The target was ADP-ribose pyrophosphatase from a Verrucomicrobiota bacterium, possibly a single domain of it. Its site consisted of an exposed β-strand and the neighbouring strands, helices and loops, approached by a 72-residue minibinder.

Target sequence: MGKKTKKLPDYELAGIETIARGVCILEGKLLLCRAKGGKTTYLPGGHIEFGETGREALCREIKEELGLEAKTGAFLGVVENAFLQKGKPHAEINLVYELFLDEKEARTATAQEDWIEFEWCPLAELGQAHVLPSVFEVLAENPHAHFEV

Starting binder sequence: SEFDANGILRIPVFINYQRGGEDKVEAFEIRFSRKDFEELRKAGLNDDEIERLMVQYIRKAVRERRERILRQ

All structures and outcomes were computed, and none was measured by experiment.

In the starting design, the binder's first strand paired with the target through backbone hydrogen bonds from P12, F14 and N16 to target V78, E80 and A82. Its second strand reached target H146 and V149. Its second helix covered target F75 and V78 and formed salt bridges from E51 to target R55 and from R66 to target E80. Each variant was made from, and compared with, the best design so far, called the baseline. Residues belong to the binder unless marked as the target's.

The I11W-containing mutant, I11→W with L53→I, was classified as strongly affinity-reducing in the prediction. In the first strand, I11 had rested against target F75, while L53 in the second helix had no steady contact. The variant could not be placed reliably on the target, so no new contacts were available to explain the loss.

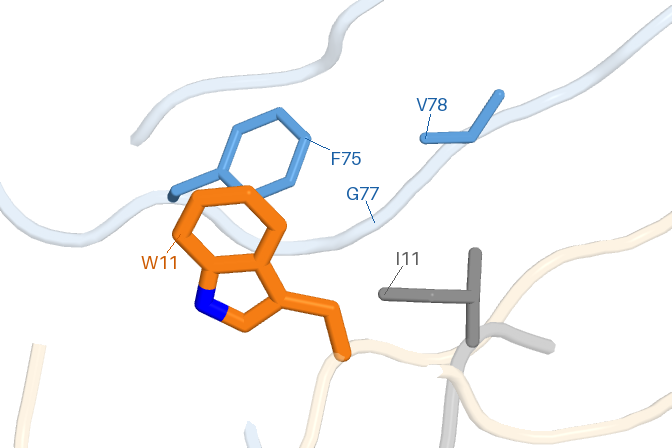
Binder I11→W beside target F75, G77 and V78, with the old side chain gray, the new one orange and target residues blue. Throughout, dashed lines are the polar contacts of just the one model drawn; the text goes by what most predictions agree on, which may be fewer bonds.

The binder was changed by N16→L and E49→A, with essentially no net effect on predicted binding. Leucine kept the backbone pairing at position 16 and exchanged a hydrogen bond to target N81 for added nonpolar contact with target V79 and P133, possibly an even trade. Helix position 49 had no steady contact in either form. The starting design remained the baseline.

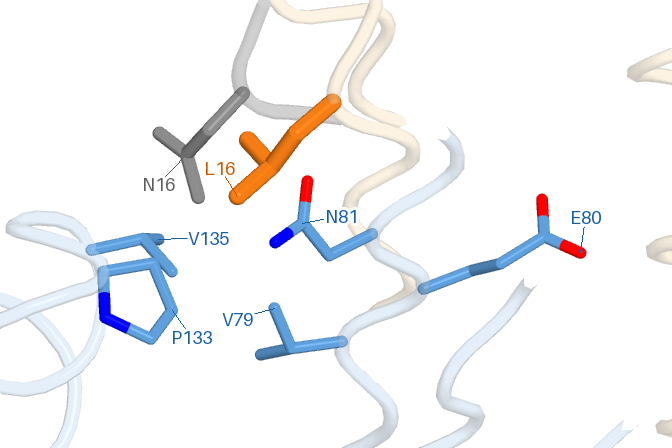
Binder N16→L beside target V79, E80, N81, P133 and V135.

With N16→L and R59→K on the binder, predicted affinity increased relative to the baseline. L16 again reached target V79 and P133, and helix residue K59 kept arginine's hydrogen bond to target T18 and contact with target I93. The binder shifted, bringing R63 and the like-charged E67 near target E12 and taking R66 off target A91. Comparison with the preceding variant suggested a role for lysine, although position 49 also differed. Both changes were carried forward.

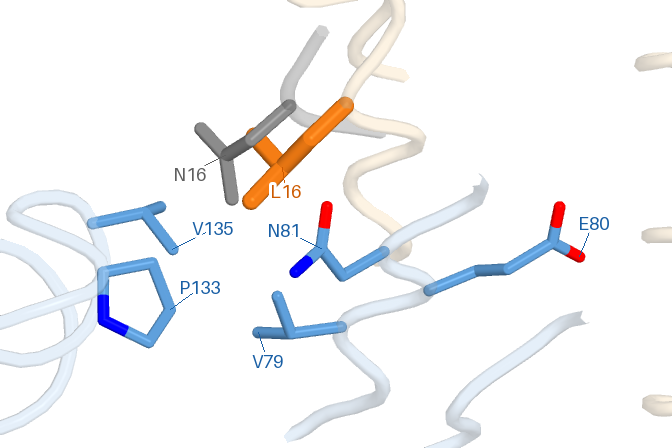
Binder N16→L among target V79, E80, N81, P133 and V135.

In the E51→Y, M54→F variant, the modelled association with the target was much weaker than in the baseline. Tyrosine gave up the salt bridge to target R55, instead meeting target T53 and the backbone of target G54. Phenylalanine did not retain methionine's contact with target F75. The binder shifted, and V55 and I58 left target L95 and F75, respectively, suggesting that the rings unseated the helix.

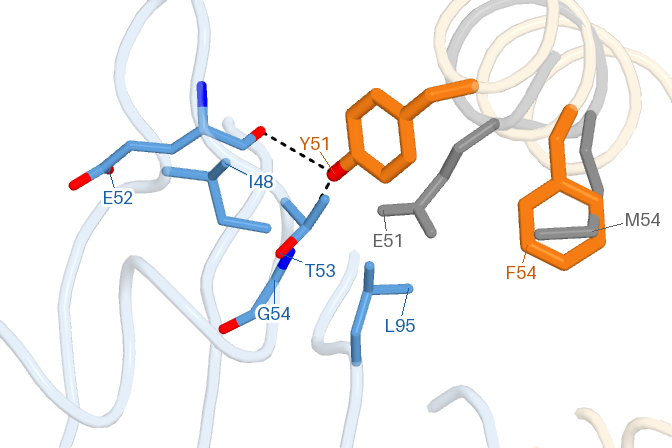
Binder E51→Y and M54→F near target T53, G54 and L95, with the old binder laid onto the new pose.

The mutant carrying F14→E and K59→L was predicted to be strongly affinity-reducing. Glutamate preserved the strand pairing but lost phenylalanine's contacts with target V79, V135, L139 and F147, a hydrophobic cluster poorly suited to a charge. Leucine still touched target I93 but could not hydrogen-bond to target T18. The pose also shifted, and either loss could have contributed.

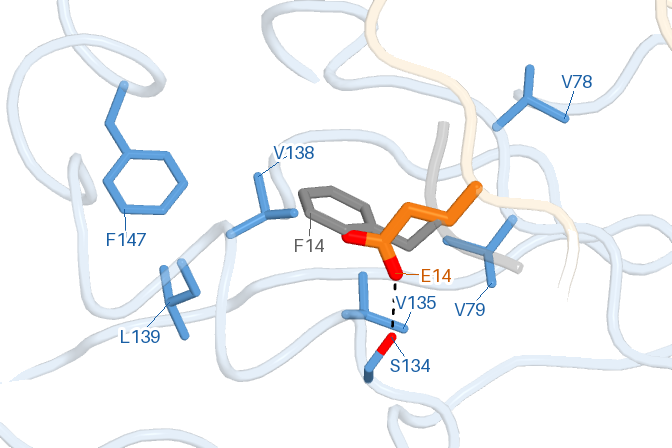
Binder F14→E beside target V79, V135, L139 and F147.

The changes L16→Q, D48→Q and M54→Y were followed by a large impairment of predicted binding. Q16 lost leucine's contacts with target V79, N81 and P133 and the backbone bond to target A82. In the helix, Q48 stayed against target T53 while removing a like charge near target E56, and Y54 still met target F75. The visible losses thus centred on position 16, although its effect was not isolated.

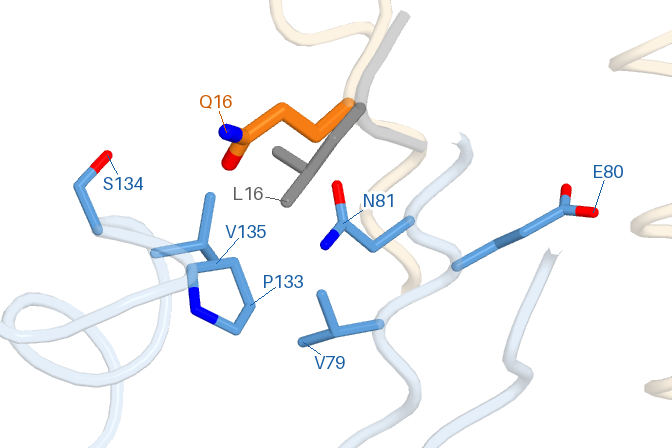
Binder L16→Q beside target V79, E80, N81 and P133.

With E2→K, I11→F and P12→W, computed affinity fell far below that of the baseline. Loop position 2 remained without a steady partner, and F11 added contacts with target G77 and V78. Tryptophan kept target F147 and reached target V149, but abandoned proline's fit against target L76 and G77. L16 also lost its backbone bond to target A82, so the added bulk may have disturbed the strand.

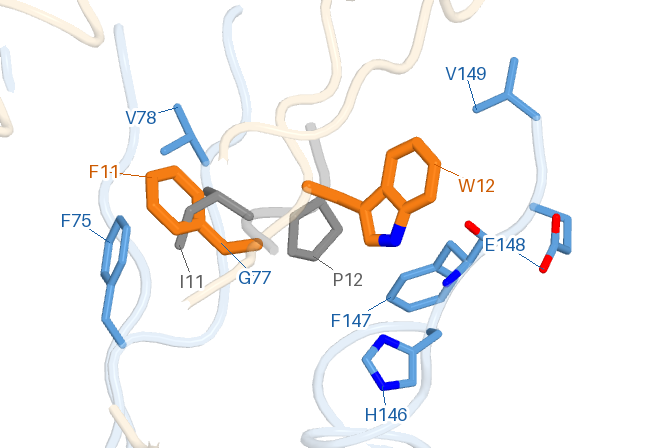
Binder P12→W and I11→F near target F75, G77, V78, F147 and V149.

In the E2→W, P12→A variant, binding was predicted to be weaker than in the baseline. W2 gained contact with target G73 and A74. Alanine retained the backbone bond to target V78 and contact with target F147, but no longer reached target L76 and G77, and L16 lost its bond to target A82. Proline's ring probably filled space that a methyl group could not.

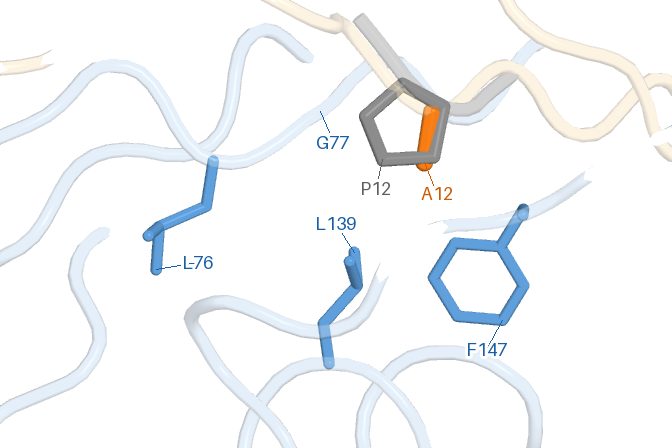
Binder P12→A beside target L76, G77, L139 and F147.

The combination of E2→D and I58→A was classified computationally as affinity-reducing. Neither acid at position 2 held a steady contact. I58 had spanned target F75 and V78 from the helix, whereas alanine only grazed the latter. M54 also left target F75 and R63 left target E12, consistent with a smaller side chain loosening the helix's fit.

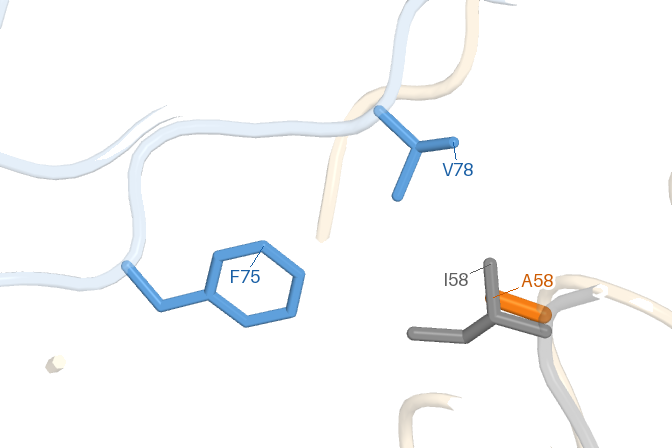
Binder I58→A beside target F75 and V78.

The binder was changed by E29→G and E51→V, and predicted binding was severely impaired. E29 in the second strand had lightly touched target H146 and F147, and E51 had paired with target R55. No reliable binding arrangement emerged. Valine cannot form that salt bridge and glycine tends to destabilize strands, but both explanations remained inferences.

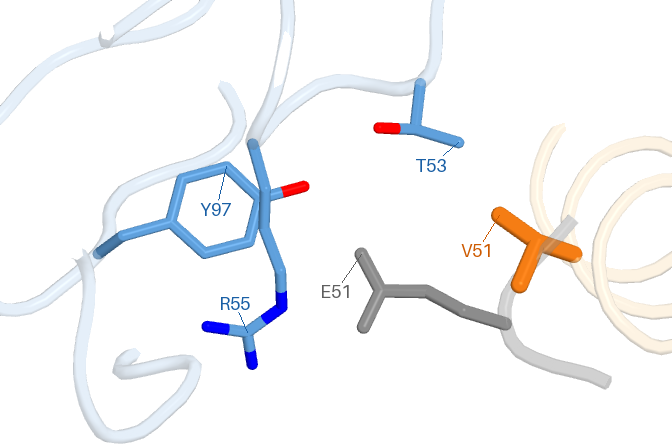
Binder E51→V near target T53, R55 and Y97.

With P12→R, V13→M and E67→Q, predicted affinity decreased relative to the baseline. Arginine formed hydrogen bonds to the backbone of target N142, P143 and A145 but left target L76 and G77, and L16 lost its bond to target A82. M13 kept valine's contact with target V78, while Q67 removed a like charge near target E12. The polar gains apparently did not offset the poorer strand fit.

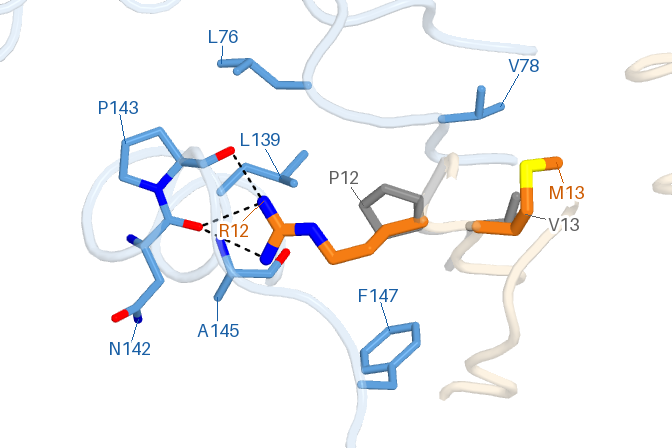
Binder P12→R and V13→M near target L76, V78, N142, P143 and A145.

In the E51→Q, R52→F variant, the computed hold on the target was far weaker than in the baseline. Glutamine, similar in size to glutamate but neutral, lost the salt bridge and only brushed target R55 and Y97. Phenylalanine lost arginine's hydrogen bond to the backbone of target G51 and its contact with target T53. This stretch of helix appeared to depend on its polar interactions.

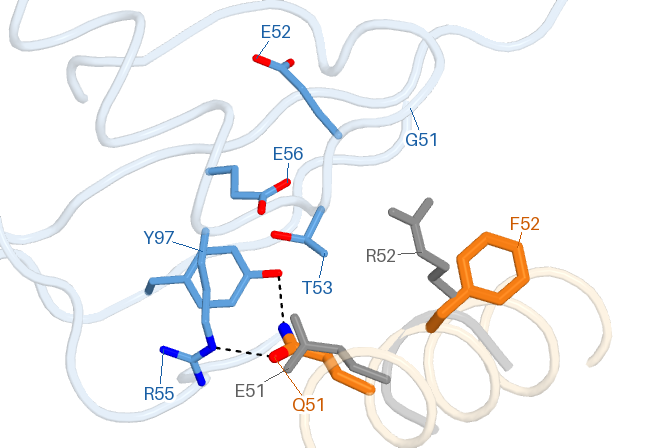
Binder E51→Q and R52→F near target G51, T53, R55 and Y97.

The mutant carrying F28→I and V55→I was predicted to be affinity-enhancing. In the second strand, I28 settled against target V149, which phenylalanine had only skimmed. In the helix, the extra carbon of I55 reached target F75 while preserving contact with target L95. Fuller hydrophobic packing plausibly outweighed the loss of L16's bond to target A82 and of E51's close packing against target R55. Both changes entered the baseline.

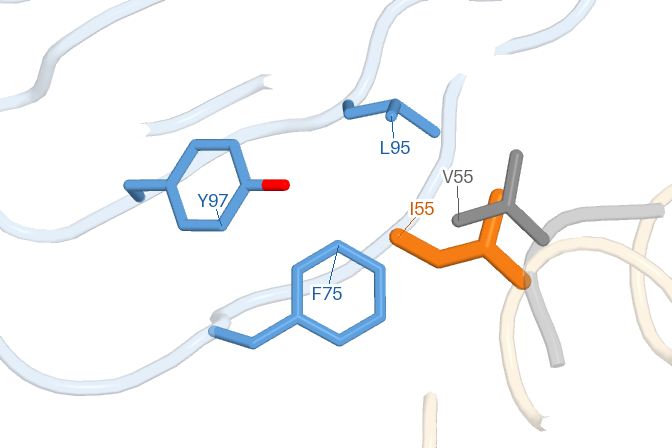
Binder V55→I beside target F75, L95 and Y97.

The changes E2→D, Q18→E and A61→V were followed by an enhancement of predicted binding. D2 made marginal contact with target A74 and H144, while S1 lost a backbone bond to target F75. Strand position 18 and helix position 61 had no steady contact before or after. The contacts did not explain the gain, and all three changes were carried forward.

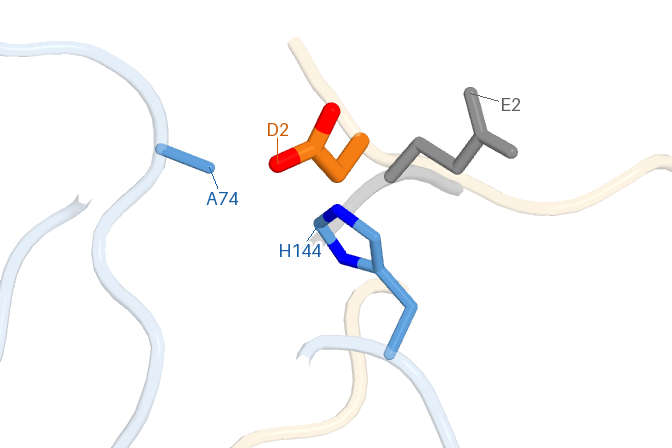
Binder E2→D beside target A74 and H144.

With L16→N and R66→Y, modelled affinity dropped sharply relative to the baseline. Asparagine restored hydrogen bonds to target N81 and A82 but surrendered contact with target V79, P133 and V135. In the helix, tyrosine bonded to the backbone of target H90 but lost the salt bridge to target E80 and contact with target Y11. The binder shifted, and the added hydrogen bonds evidently did not compensate.

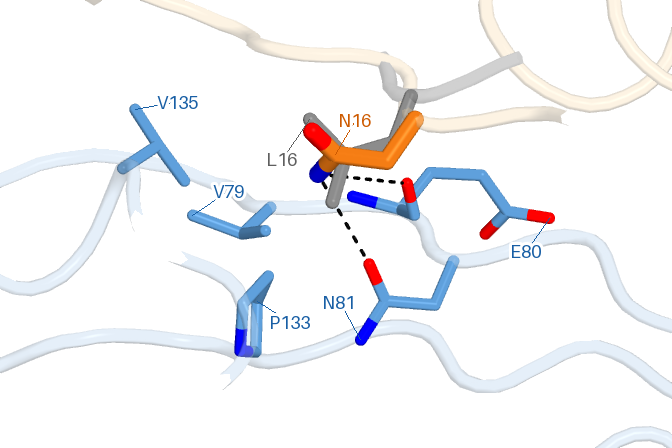
Binder L16→N beside target V79, E80, N81, P133 and V135.

In the I11→M, R71→E variant, the predicted association was much weaker than in the baseline. Methionine kept target F75 and added target V78, but the pose moved and F14 lost target F147. Helix position 71 had no steady contact with either charge. The longer, unbranched methionine may have displaced the strand, although the charge reversal could also have mattered.

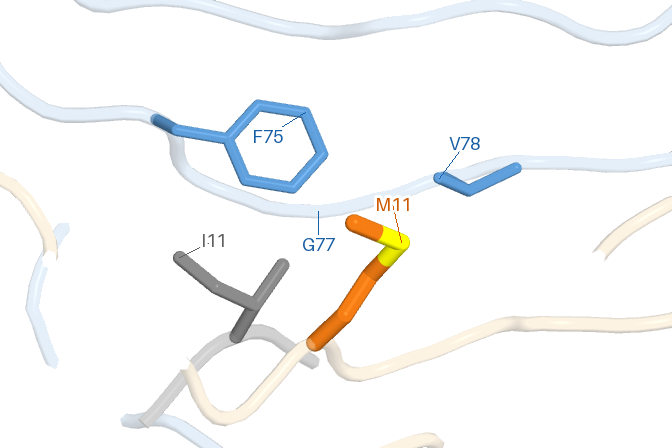
Binder I11→M beside target F75, G77 and V78.

The combination of P12→F and R31→E was classified computationally as strongly affinity-reducing. Like the other replacements for proline, phenylalanine kept the bond to target V78 and contact with target F147 but lost target L76 and G77, again suggesting that shape mattered here. Position 31 in the second strand lost its faint contact with target H146, and R66 left target A82.

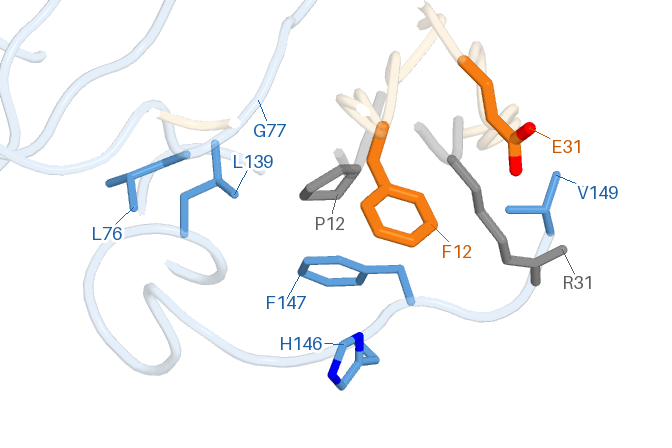
Binder P12→F and R31→E near target L76, G77, H146 and F147.

The binder was changed by I58→M and K59→P, which greatly impaired predicted binding. Methionine retained target V78 but not target F75. Proline lost lysine's hydrogen bond to target T18 and scarcely reached target I93. Lacking a backbone amide hydrogen, it may also have distorted the helix, which would fit R66's departure from target Y11.

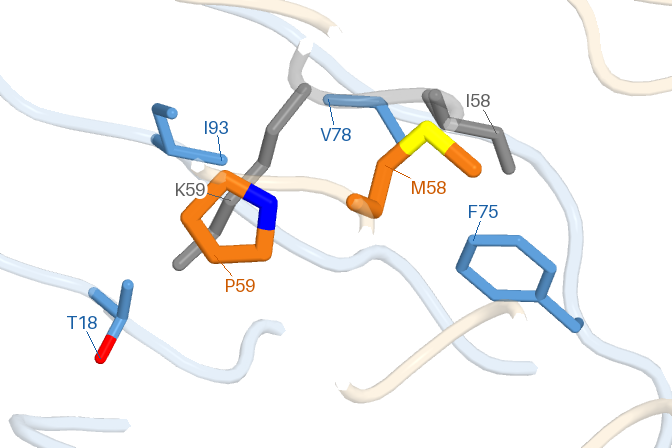
Binder K59→P and I58→M near target T18, F75, V78 and I93.

With F14→M, L16→K and L70→K, computed affinity fell far below that of the baseline. Methionine held target V135 and L139 but lost target V79 and F147, and K16 lost target V79, P133 and V135. K70 gave up slight contacts with target L8 and P9, and the shifted helix withdrew R63 and R66 from target Y11. Reduced coverage of the hydrophobic cluster was a likely contributor.

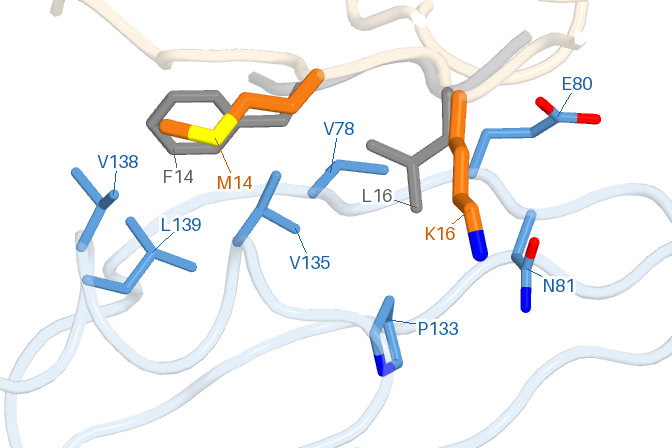
Binder F14→M and L16→K near target N81, P133, V135 and L139.

The best design overall combined E2→D, N16→L, Q18→E, F28→I, V55→I, R59→K and A61→V. Its predicted binding was far better than that of the starting design, and its interface was modelled with confidence.

Final binder sequence: SDFDANGILRIPVFILYERGGEDKVEAIEIRFSRKDFEELRKAGLNDDEIERLMIQYIKKVVRERRERILRQ

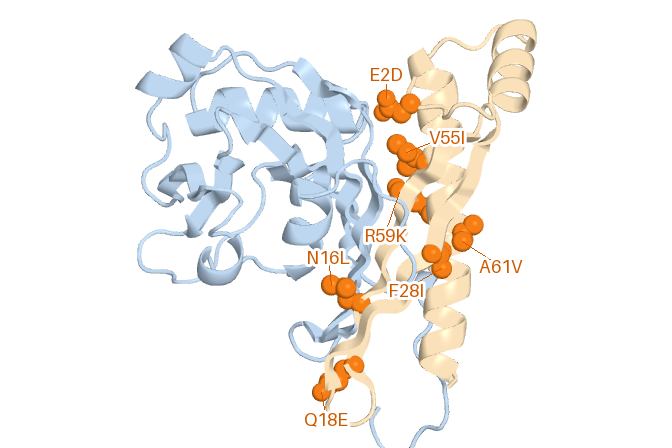
The final complex, with the target pale blue, the binder pale orange and side chains that differ from the start as orange spheres.

Taken together, the predictions favored a binder strand paired with target V78 and E80 and carrying closely fitted nonpolar side chains. These were isoleucine at 11 against target F75, proline at 12 against target L76 and G77, phenylalanine at 14 among target V79, V135, L139 and F147, and leucine at 16 reaching target P133. On the helix, they favored M54, I55 and I58 around target F75, bordered by polar partners: E51 for target R55, K59 for target T18, R63 for target E12 and R66 for target E80.

Because changes were made in groups, these preferences were inferred from combinations. The predicted gains came with modest, mostly conservative substitutions. The predictions disfavored variants that replaced P12, altered I11 or I58, put aromatic rings at 54, placed charge at 14 or 16, introduced proline into the helix, or removed the salt bridges at 51 or 66, even when new hydrogen bonds formed in exchange.